# Fitting an antibody to a bacterial ArsR-type protein

The binder, an antibody Fv, covers a pair of strands, the loop between them and the adjoining helices of a bacterial HTH ArsR-type domain-containing protein. Every structure and binding outcome here is a computed prediction, and none comes from an assay.

Target: MQDTLSHIFFALSDPTRRSLLEALSRGDATVSDLASPLLKQMSLPAITKHIKVLVNAGLVTKSVDAQFRQCSINHEAFKDVTDWMEQYRLLWGERFDRLDAYLLNTSKQKDKSRHKETQTFKKRKS

Starting design: VH: EVQLVQSGAEVKKPGESLKISCKGSGYTSTDYSIGWVRQMPGKGLEWMGVINVGKGVSRYSPSFQGQVTISADKSISTAYLQWSSLKASDTAMYYCARTVTSKYGNTDYYYMDVWGKGTTVTVSS VL: QSVLTQPPSASGTPGQRVTISCSGSSSNIGDDPVYWYQQLPGTAPKLFIYRNDERPSGVPDRFSGSKSGTSASLAISGLRSEDEADYYCAAYDDSLDAIVFGTGTKVTVL

The two are predicted to dock like this:
Amino acid sequence: MQDTLSHIFFALSDPTRRSLLEALSRGDATVSDLASPLLKQMSLPAITKHIKVLVNAGLVTKSVDAQFRQCSINHEAFKDVTDWMEQYRLLWGERFDRLDAYLLNTSKQKDKSRHKETQTFKKRKS
Amino acid sequence: EVQLVQSGAEVKKPGESLKISCKGSGYTSTDYSIGWVRQMPGKGLEWMGVINVGKGVSRYSPSFQGQVTISADKSISTAYLQWSSLKASDTAMYYCARTVTSKYGNTDYYYMDVWGKGTTVTVSS
Amino acid sequence: QSVLTQPPSASGTPGQRVTISCSGSSSNIGDDPVYWYQQLPGTAPKLFIYRNDERPSGVPDRFSGSKSGTSASLAISGLRSEDEADYYCAAYDDSLDAIVFGTGTKVTVL
């Protein structure tokens, strides 16, 4: 795990860490506030390690606001993941467009596909 | 030069109220926080809480929540530590310290860089 | 648990190296920088090390700090009689949402 994207995917691969991000999507919180609902299932050191993984990946920041150190989602950090996934989405869209053109060119075959895939896209990565 | 000037020593009886002060100079007081630290006779340092002098927002260590009041008057760059009813166990040295926030990576940290000389509070019957 | 533990005392002769440990946890030293304060007898504490290993202006370079895992260390090389003082580590603790101080180490110069 040497690059930013790998750190982010590692951080997102754990259901506890995803639930912490979901909680933070509803508002900033101290570490103790984030930990409180999880203390029934796991130790405080274990929860703190999960938060550390999120901070190291850049998905969470700890900032001082009104004398409380609070965890916040770093929305900008998710851009790396969405950009990477968009490359693959564009590739699939291009394949689908080529398949559509092929099927149209063989219209003598009574192969009238009336429905397409769930993806309605023509985006290209520039 | 950055200085924190604390009010003078206090001798009180149990049940009395007390408000001690810490006046900052040589810096813009609204840009920093002031922390309070207790040191009981012969003991170590205990962080009590902090106040942002500009915003007037205070925060307490769990051990001191509800035991003291931390306040500030930004117009005179002064923070206060206050008891409504002193106990003999409040006998201690009380320091104020300027608290600096610094950023490192994805985390803000804060620490105390400049200290006042302390205010001795003695509570005895 | 979450309290920073230091040895109560340390001693050396002039010129020796003295090391003070500070033992914490993942909720404080494990994630946060360590600060060190010197308190000369009868005086207020003074910041000697910040951010694990940095010295403020005016602090001699014979004072050095380090951190590994959940522990930190202050070293005094070339011990002098003026170094006789109490030394406290400090860090922010996420479980308490507060700054915590170590238990303190009295350094004696023999």

Numbering runs sequentially along each chain. Binder residues are marked VH or VL. Each trial alters the baseline, the best design so far, and is judged against it.

## Trial 1

The substitution is Y to F at VH position 109, in CDR-H3, where tyrosine only grazes target R69. True or false: with this change, predicted binding falls below the baseline.

Result: True, it is predicted to bind less well. No reliable pose emerges. The lost hydroxyl may matter, but so faint a contact does not explain why.

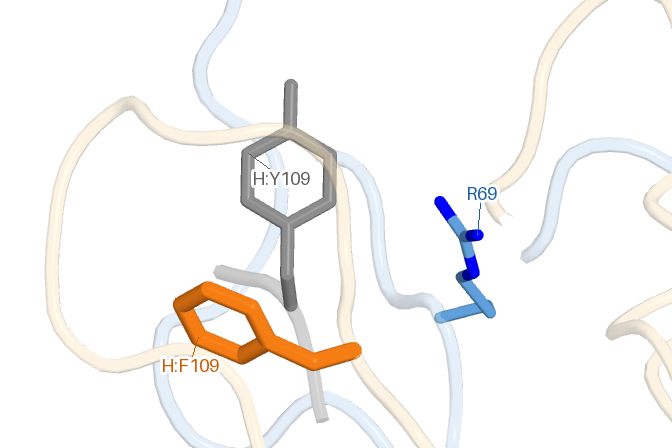
Y to F at VH position 109 beside target R69, with the old side chain gray, the new one orange and target residues blue. Only one of the repeated predictions is pictured each time, with dashes for its possible hydrogen bonds; some don't hold up in repeat predictions, and the text doesn't count them.

## Trial 2

This trial pairs D to V at VH position 108 with Y to N at VL position 92. The aspartate, in CDR-H3, lies along target S63 and V64. Its backbone hydrogen-bonds to target K62 and R69, and its side chain to the V64 backbone. The tyrosine rests against target R69. Does the pair improve predicted recognition?

Result: No, predicted recognition worsens, and the pose is uncertain. Valine cannot make that side-chain bond and asparagine offers no ring, so either could be responsible.

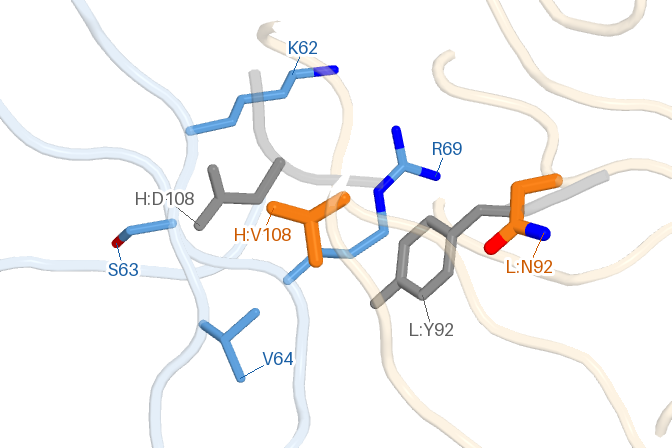
D to V at VH position 108 and Y to N at VL position 92, with target K62, S63, V64 and R69.

## Trial 3

Next is Y to W at VH position 109, again at the fringe of target R69. Is this variant expected to bind worse?

Result: Yes, worse, with no dependable placement. Both a smaller and a larger ring fall short, suggesting that tyrosine has a structural role its target contacts do not reveal.

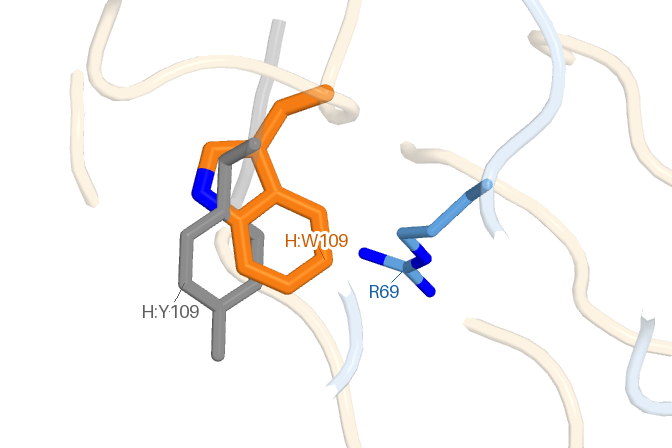
Y to W at VH position 109, overlaid on the baseline pose near target R69.

## Trial 4

The substitution is S to L at VL position 95, in CDR-L3, where serine sits against target L44. Tell me if it compromises predicted binding.

Result: It doesn't; predicted binding strengthens, and this becomes the baseline. Leucine meets the same target L44, probably burying that nonpolar side chain better than a small polar serine can.

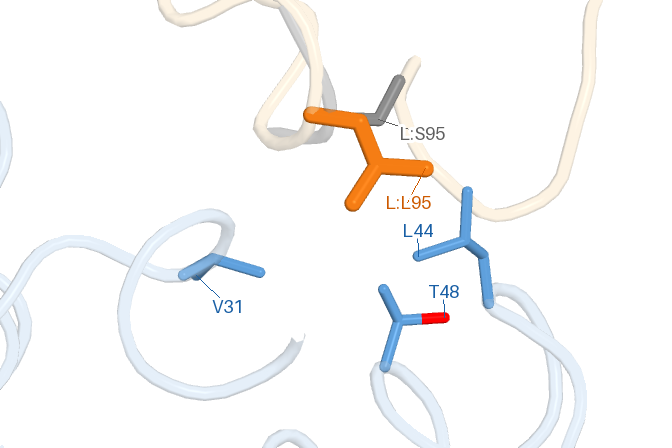
S to L at VL position 95, with target V31, L44 and T48.

## Trial 5

VH takes D to R at position 31, S to V at position 33, T to S at position 107 and D to Y at position 108. VH D31 has no lasting contact, VH S33 hydrogen-bonds to target Q67, VH T107 leans on target K62 and R69, and VH D108 follows the target strand. True or false: this variant is predicted to bind less well.

Result: True, far less well, and no pose is trustworthy. Lost side-chain hydrogen bonds at VH 33 and 108 are plausible causes, though neither is isolated.

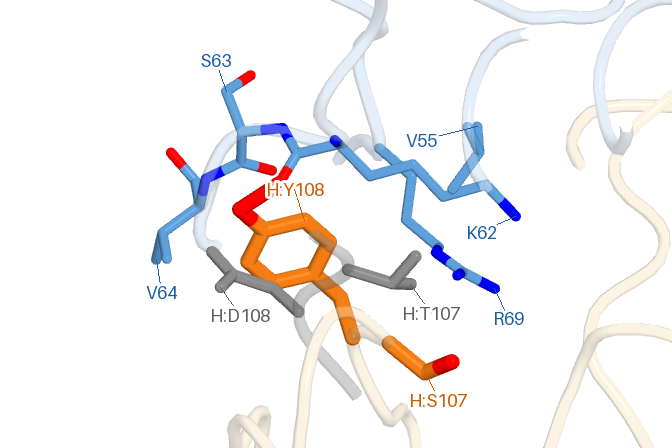
D to Y at VH position 108 and T to S at VH position 107, with target V55, K62, S63, V64 and R69.

## Trial 6

VH takes S to T at position 33 and V to Y at position 57, which contact target Q67 and A66 respectively. VL takes D to Y at position 32, a salt-bridge partner of target R69, and D to H at position 97, which touches target T30 and hydrogen-bonds to target S32. Does this set improve predicted recognition?

Result: No, predicted recognition worsens greatly, leaving the pose unresolved. Removing acids from a lysine- and arginine-rich site may hurt, as may the added bulk.

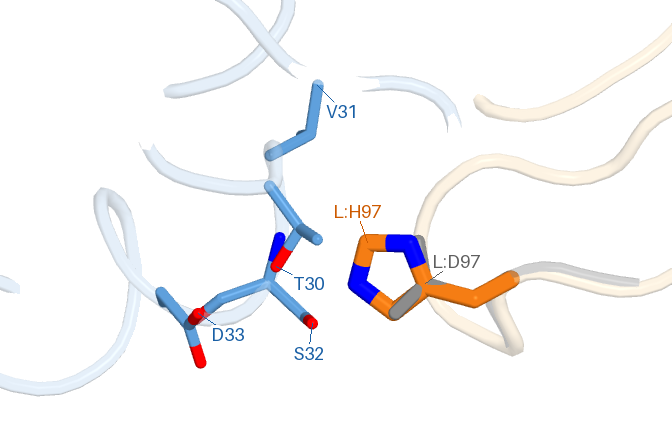
D to H at VL position 97, overlaid on the baseline pose beside target T30, V31, S32 and D33.

## Trial 7

VL takes D to E at position 32, which pairs with target R69, and L to K at position 95, which rests on target L44. Is this variant expected to bind worse?

Result: Yes, far worse, without a credible pose. Glutamate keeps the charge but may overreach, while lysine brings a charge to a nonpolar contact. Their effects cannot be separated.

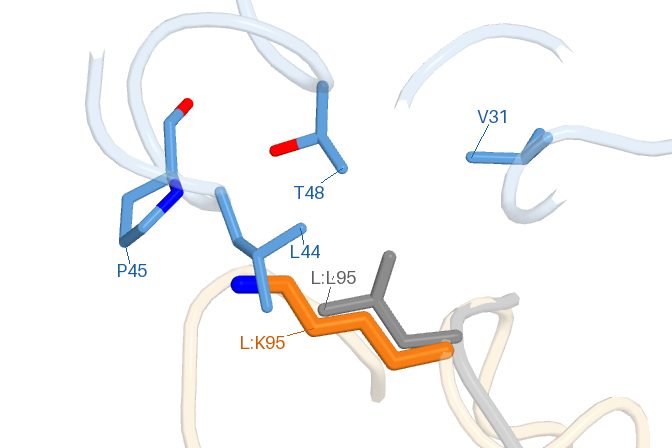
L to K at VL position 95, overlaid on the baseline pose with target V31, L44, P45 and T48.

## Trial 8

In CDR-H2, VH takes N to H at position 52, which touches target Q67, and R to K at position 59, which hydrogen-bonds to the Q67 backbone and lies against Q67 and F68. In CDR-L1, VL takes S to G at position 27, which has no regular partner, and D to S at position 31, which forms a salt bridge with target K52. Tell me if these compromise predicted binding.

Result: They don't; predicted binding strengthens, and all four carry forward. VH H52 meets target A66, VH K59 keeps arginine's contacts, and VH V57 reaches target F68. VL G27 and S31 brush target T48, with S31 also grazing K62, and VL S26 gains a hydrogen bond to T48.

The salt bridge to target K52 goes, as does the bond from VL D97 to target S32. A better overall fit of the loops may outweigh these losses, but no single substitution can claim the credit.

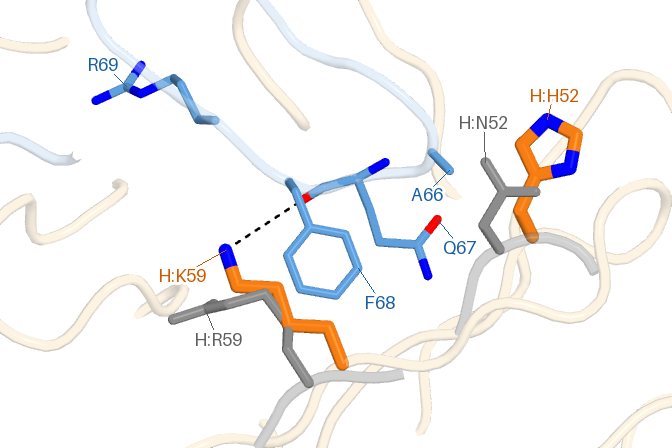
R to K at VH position 59 and N to H at VH position 52, with target A66, Q67, F68 and R69.

## Trial 9

The substitution is L to P at VL position 95, the partner of target L44. True or false: predicted binding drops below the baseline.

Result: True, it is predicted to bind far less well, and no convincing pose appears. Nonpolar character alone seems insufficient: proline has less reach, lacks a backbone NH and may distort the loop.

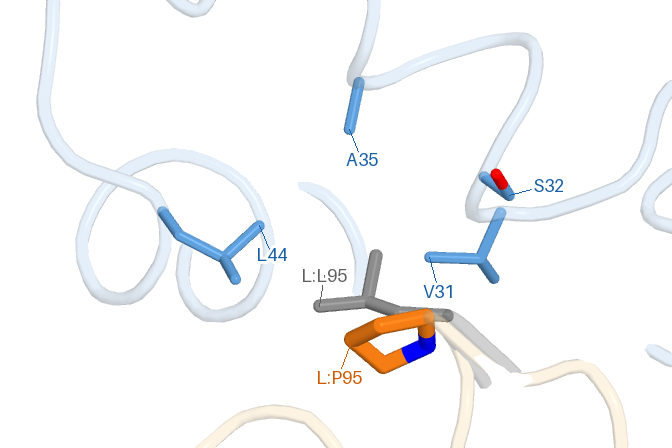
L to P at VL position 95, overlaid on the baseline pose with target V31, S32, A35 and L44.

## Trial 10

VH takes V to S at position 50, which touches target Q67, and Y to W at position 110, which sits on target V64. Does the pair improve predicted recognition?

Result: Yes, predicted recognition improves greatly, and both join the baseline. VH S50 hydrogen-bonds to target Q67 through its side chain and backbone. VH W110 spreads across target V64, Q67, F68 and R69, while VH H52 and V57 also close on Q67. Serine likely satisfies the glutamine's polar groups as the broader ring covers the loop, though their shares are unknown.

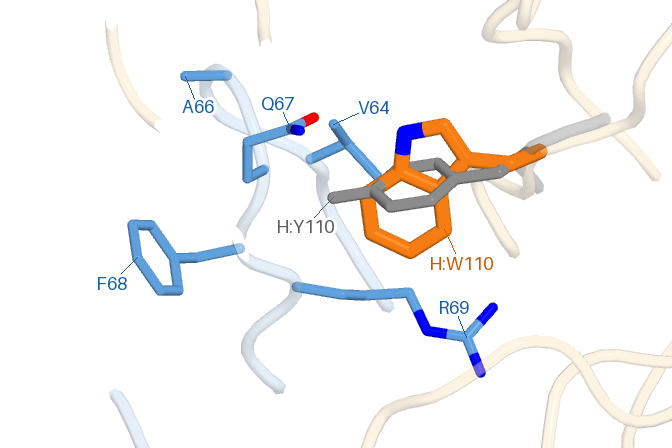
Y to W at VH position 110, with target V64, A66, Q67, F68 and R69.

## Trial 11

This trial combines T to L at VH position 107, which lies against target K62, with G to T at VL position 30, whose backbone hydrogen-bonds to target K52. Is this variant expected to bind worse?

Result: Yes, far worse. Each new residue only skims its old partner, and the bond to target K52 disappears. Larger side chains may keep these loops from settling close.

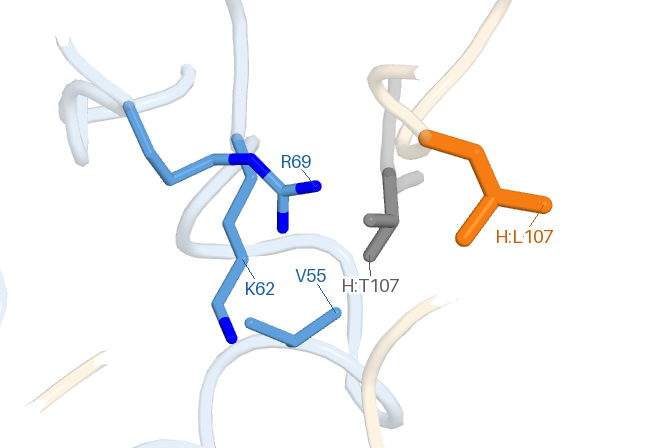
T to L at VH position 107, with target V55, K62 and R69.

## Trial 12

The only substitution is D to S at VH position 108, which runs along target K62 to V64 and bonds to R69 through its backbone. Tell me if it compromises predicted binding.

Result: Yes, predicted binding is severely compromised, and the pose is in doubt. Serine is polar but shorter and uncharged, so it probably cannot replace the carboxylate's hold on the target V64 backbone.

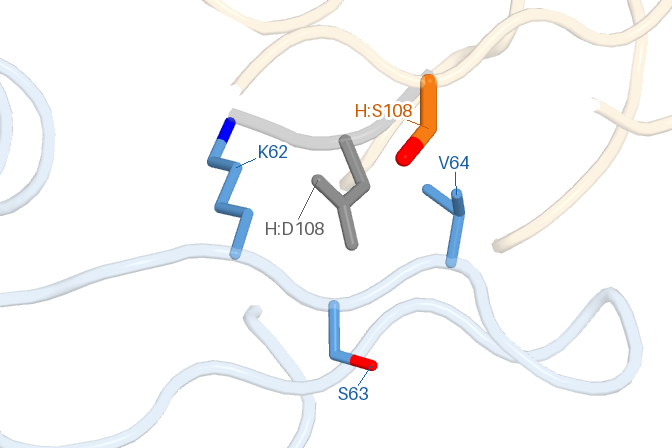
D to S at VH position 108, with target K62, S63 and V64.

## Trial 13

VH takes H to D at position 52, which rests on target A66 and Q67, and T to R at position 99, which has no consistent contact. True or false: predicted binding falls below the baseline.

Result: True, far below, with no secure pose. Aspartate gives up the ring's packing, and arginine may crowd the base of CDR-H3. Either could account for it.

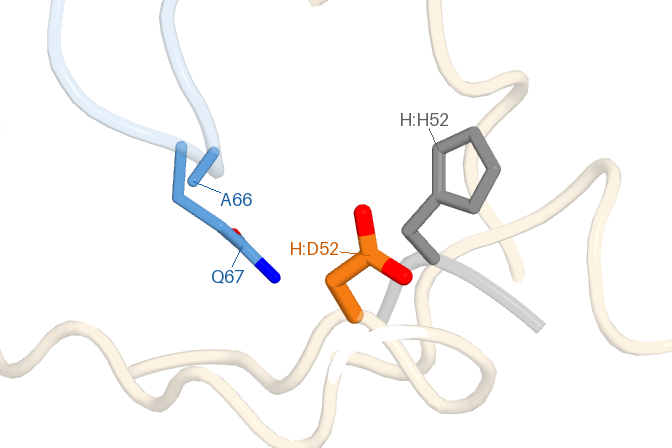
H to D at VH position 52, with target A66 and Q67.

## Trial 14

Now D to Y at VH position 108 is tried alone, against target K62, S63, V64 and R69. Does it improve predicted recognition?

Result: No, predicted recognition worsens greatly, and placement is unreliable. Since small serine and bulky tyrosine both lose, the site probably needs aspartate's particular length and hydrogen-bonding geometry.

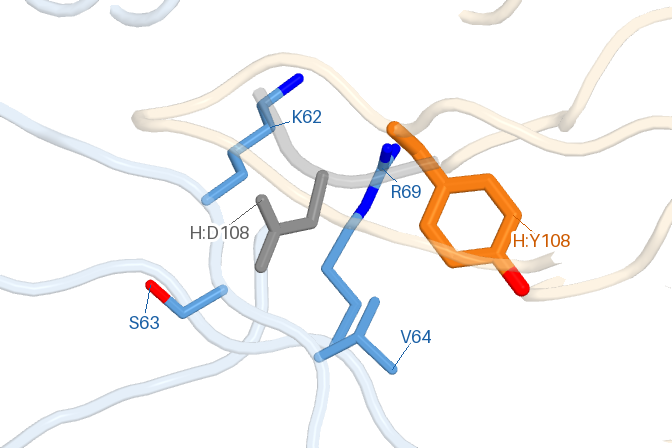
D to Y at VH position 108, overlaid on the baseline pose with target K62, S63, V64 and R69.

## Trial 15

VH takes S to Q at position 33, H to Q at position 52 and W to R at position 110, all in contact with target Q67. VL takes G to P at position 30, whose backbone bonds to target K52. Is this variant expected to bind worse?

Result: Yes, far worse, with no clear pose. Arginine near target R69 may be repelled, and proline restricts the backbone, but the cause cannot be singled out.

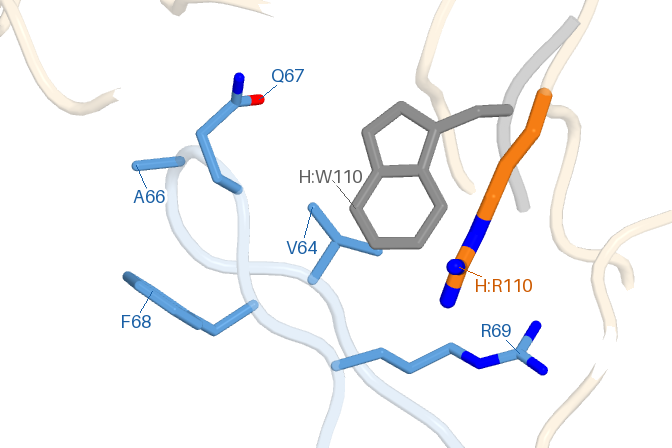
W to R at VH position 110, overlaid on the baseline pose with target V64, A66, Q67, F68 and R69.

## Trial 16

This trial pairs W to Y at VH position 110, which spans target V64 and Q67 to R69, with G to N at VL position 27, which brushes target T48. Tell me if they compromise predicted binding.

Result: Yes, predicted binding is severely compromised. VH Y110 keeps target V64 and hydrogen-bonds to Q67, and VL N27 bonds to target T48. However, the packing from position 110 onto target Q67, F68 and R69 is lost, along with a salt bridge from VH K55 to target D65. The new hydrogen bonds apparently cannot compensate.

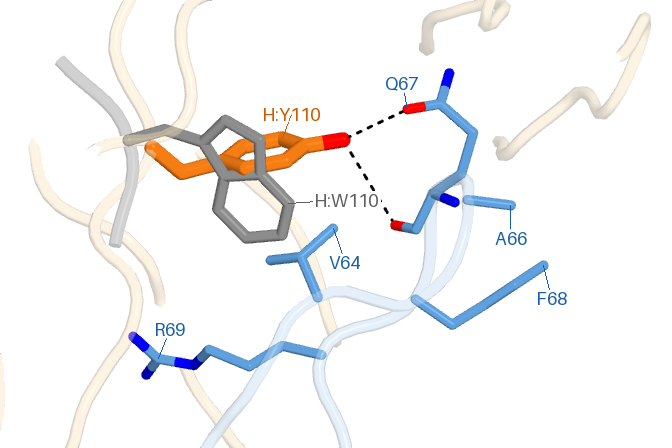
W to Y at VH position 110, with target V64, A66, Q67, F68 and R69.

## Trial 17

VL takes G to S at position 30, whose backbone bonds to target K52, and L to K at position 95, which now rests on target L44 and T48 and bonds through its backbone to target S32. True or false: this variant is predicted to bind less well.

Result: True, far less well, and no firm pose emerges. As in trial 7, lysine may be ill suited to target L44, but serine could also disturb a loop shape that glycine allows.

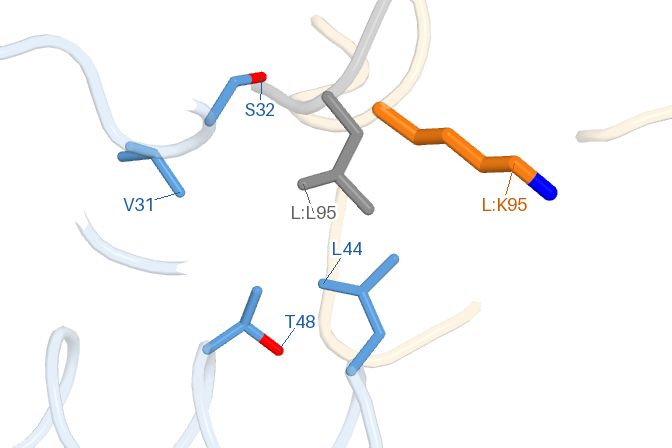
L to K at VL position 95, overlaid on the baseline pose with target V31, S32, L44 and T48.

## What this target wants

The best design comes from trial 10 and carries the substitutions of trials 4, 8 and 10. It is predicted to bind far better than the start, though its modelled interface is only moderately certain.

Final design: VH: EVQLVQSGAEVKKPGESLKISCKGSGYTSTDYSIGWVRQMPGKGLEWMGSIHVGKGVSKYSPSFQGQVTISADKSISTAYLQWSSLKASDTAMYYCARTVTSKYGNTDYWYMDVWGKGTTVTVSS VL: QSVLTQPPSASGTPGQRVTISCSGSSGNIGSDPVYWYQQLPGTAPKLFIYRNDERPSGVPDRFSGSKSGTSASLAISGLRSEDEADYYCAAYDDLLDAIVFGTGTKVTVL

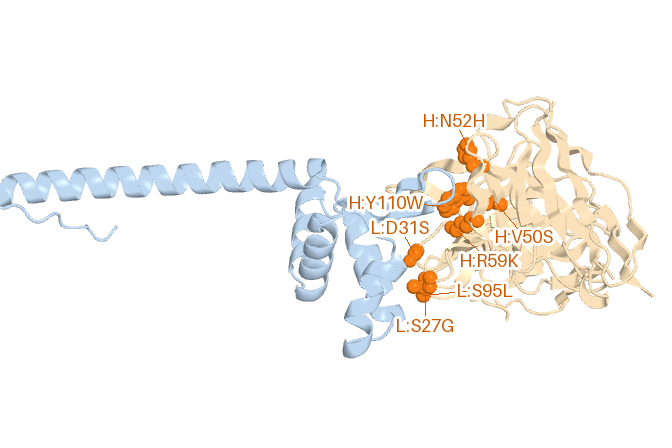
The whole final complex, with the target pale blue, the binder pale orange and side chains that differ from the start as orange spheres.

Along the target strand at K62 to V64, the predictions favor backbone pairing with VH N106 and D108, and aspartate itself at 108. Around target Q67 they favor small hydrogen-bonding serines at VH 33 and 50, with VH H52, V57 and a broad tryptophan at VH 110 enclosing the loop. Target L44 suits leucine at VL 95. The favored design also keeps VL D32 and D94 opposite target R69, and VH K55 opposite target D65.

The predictions argue against replacing VH D108 or Y109 and against proline at VL 95. Less certainly, since these came only in combinations, they disfavor lysine at VL 95, replacing VH W110 and adding any of the tested side chains at VL G30.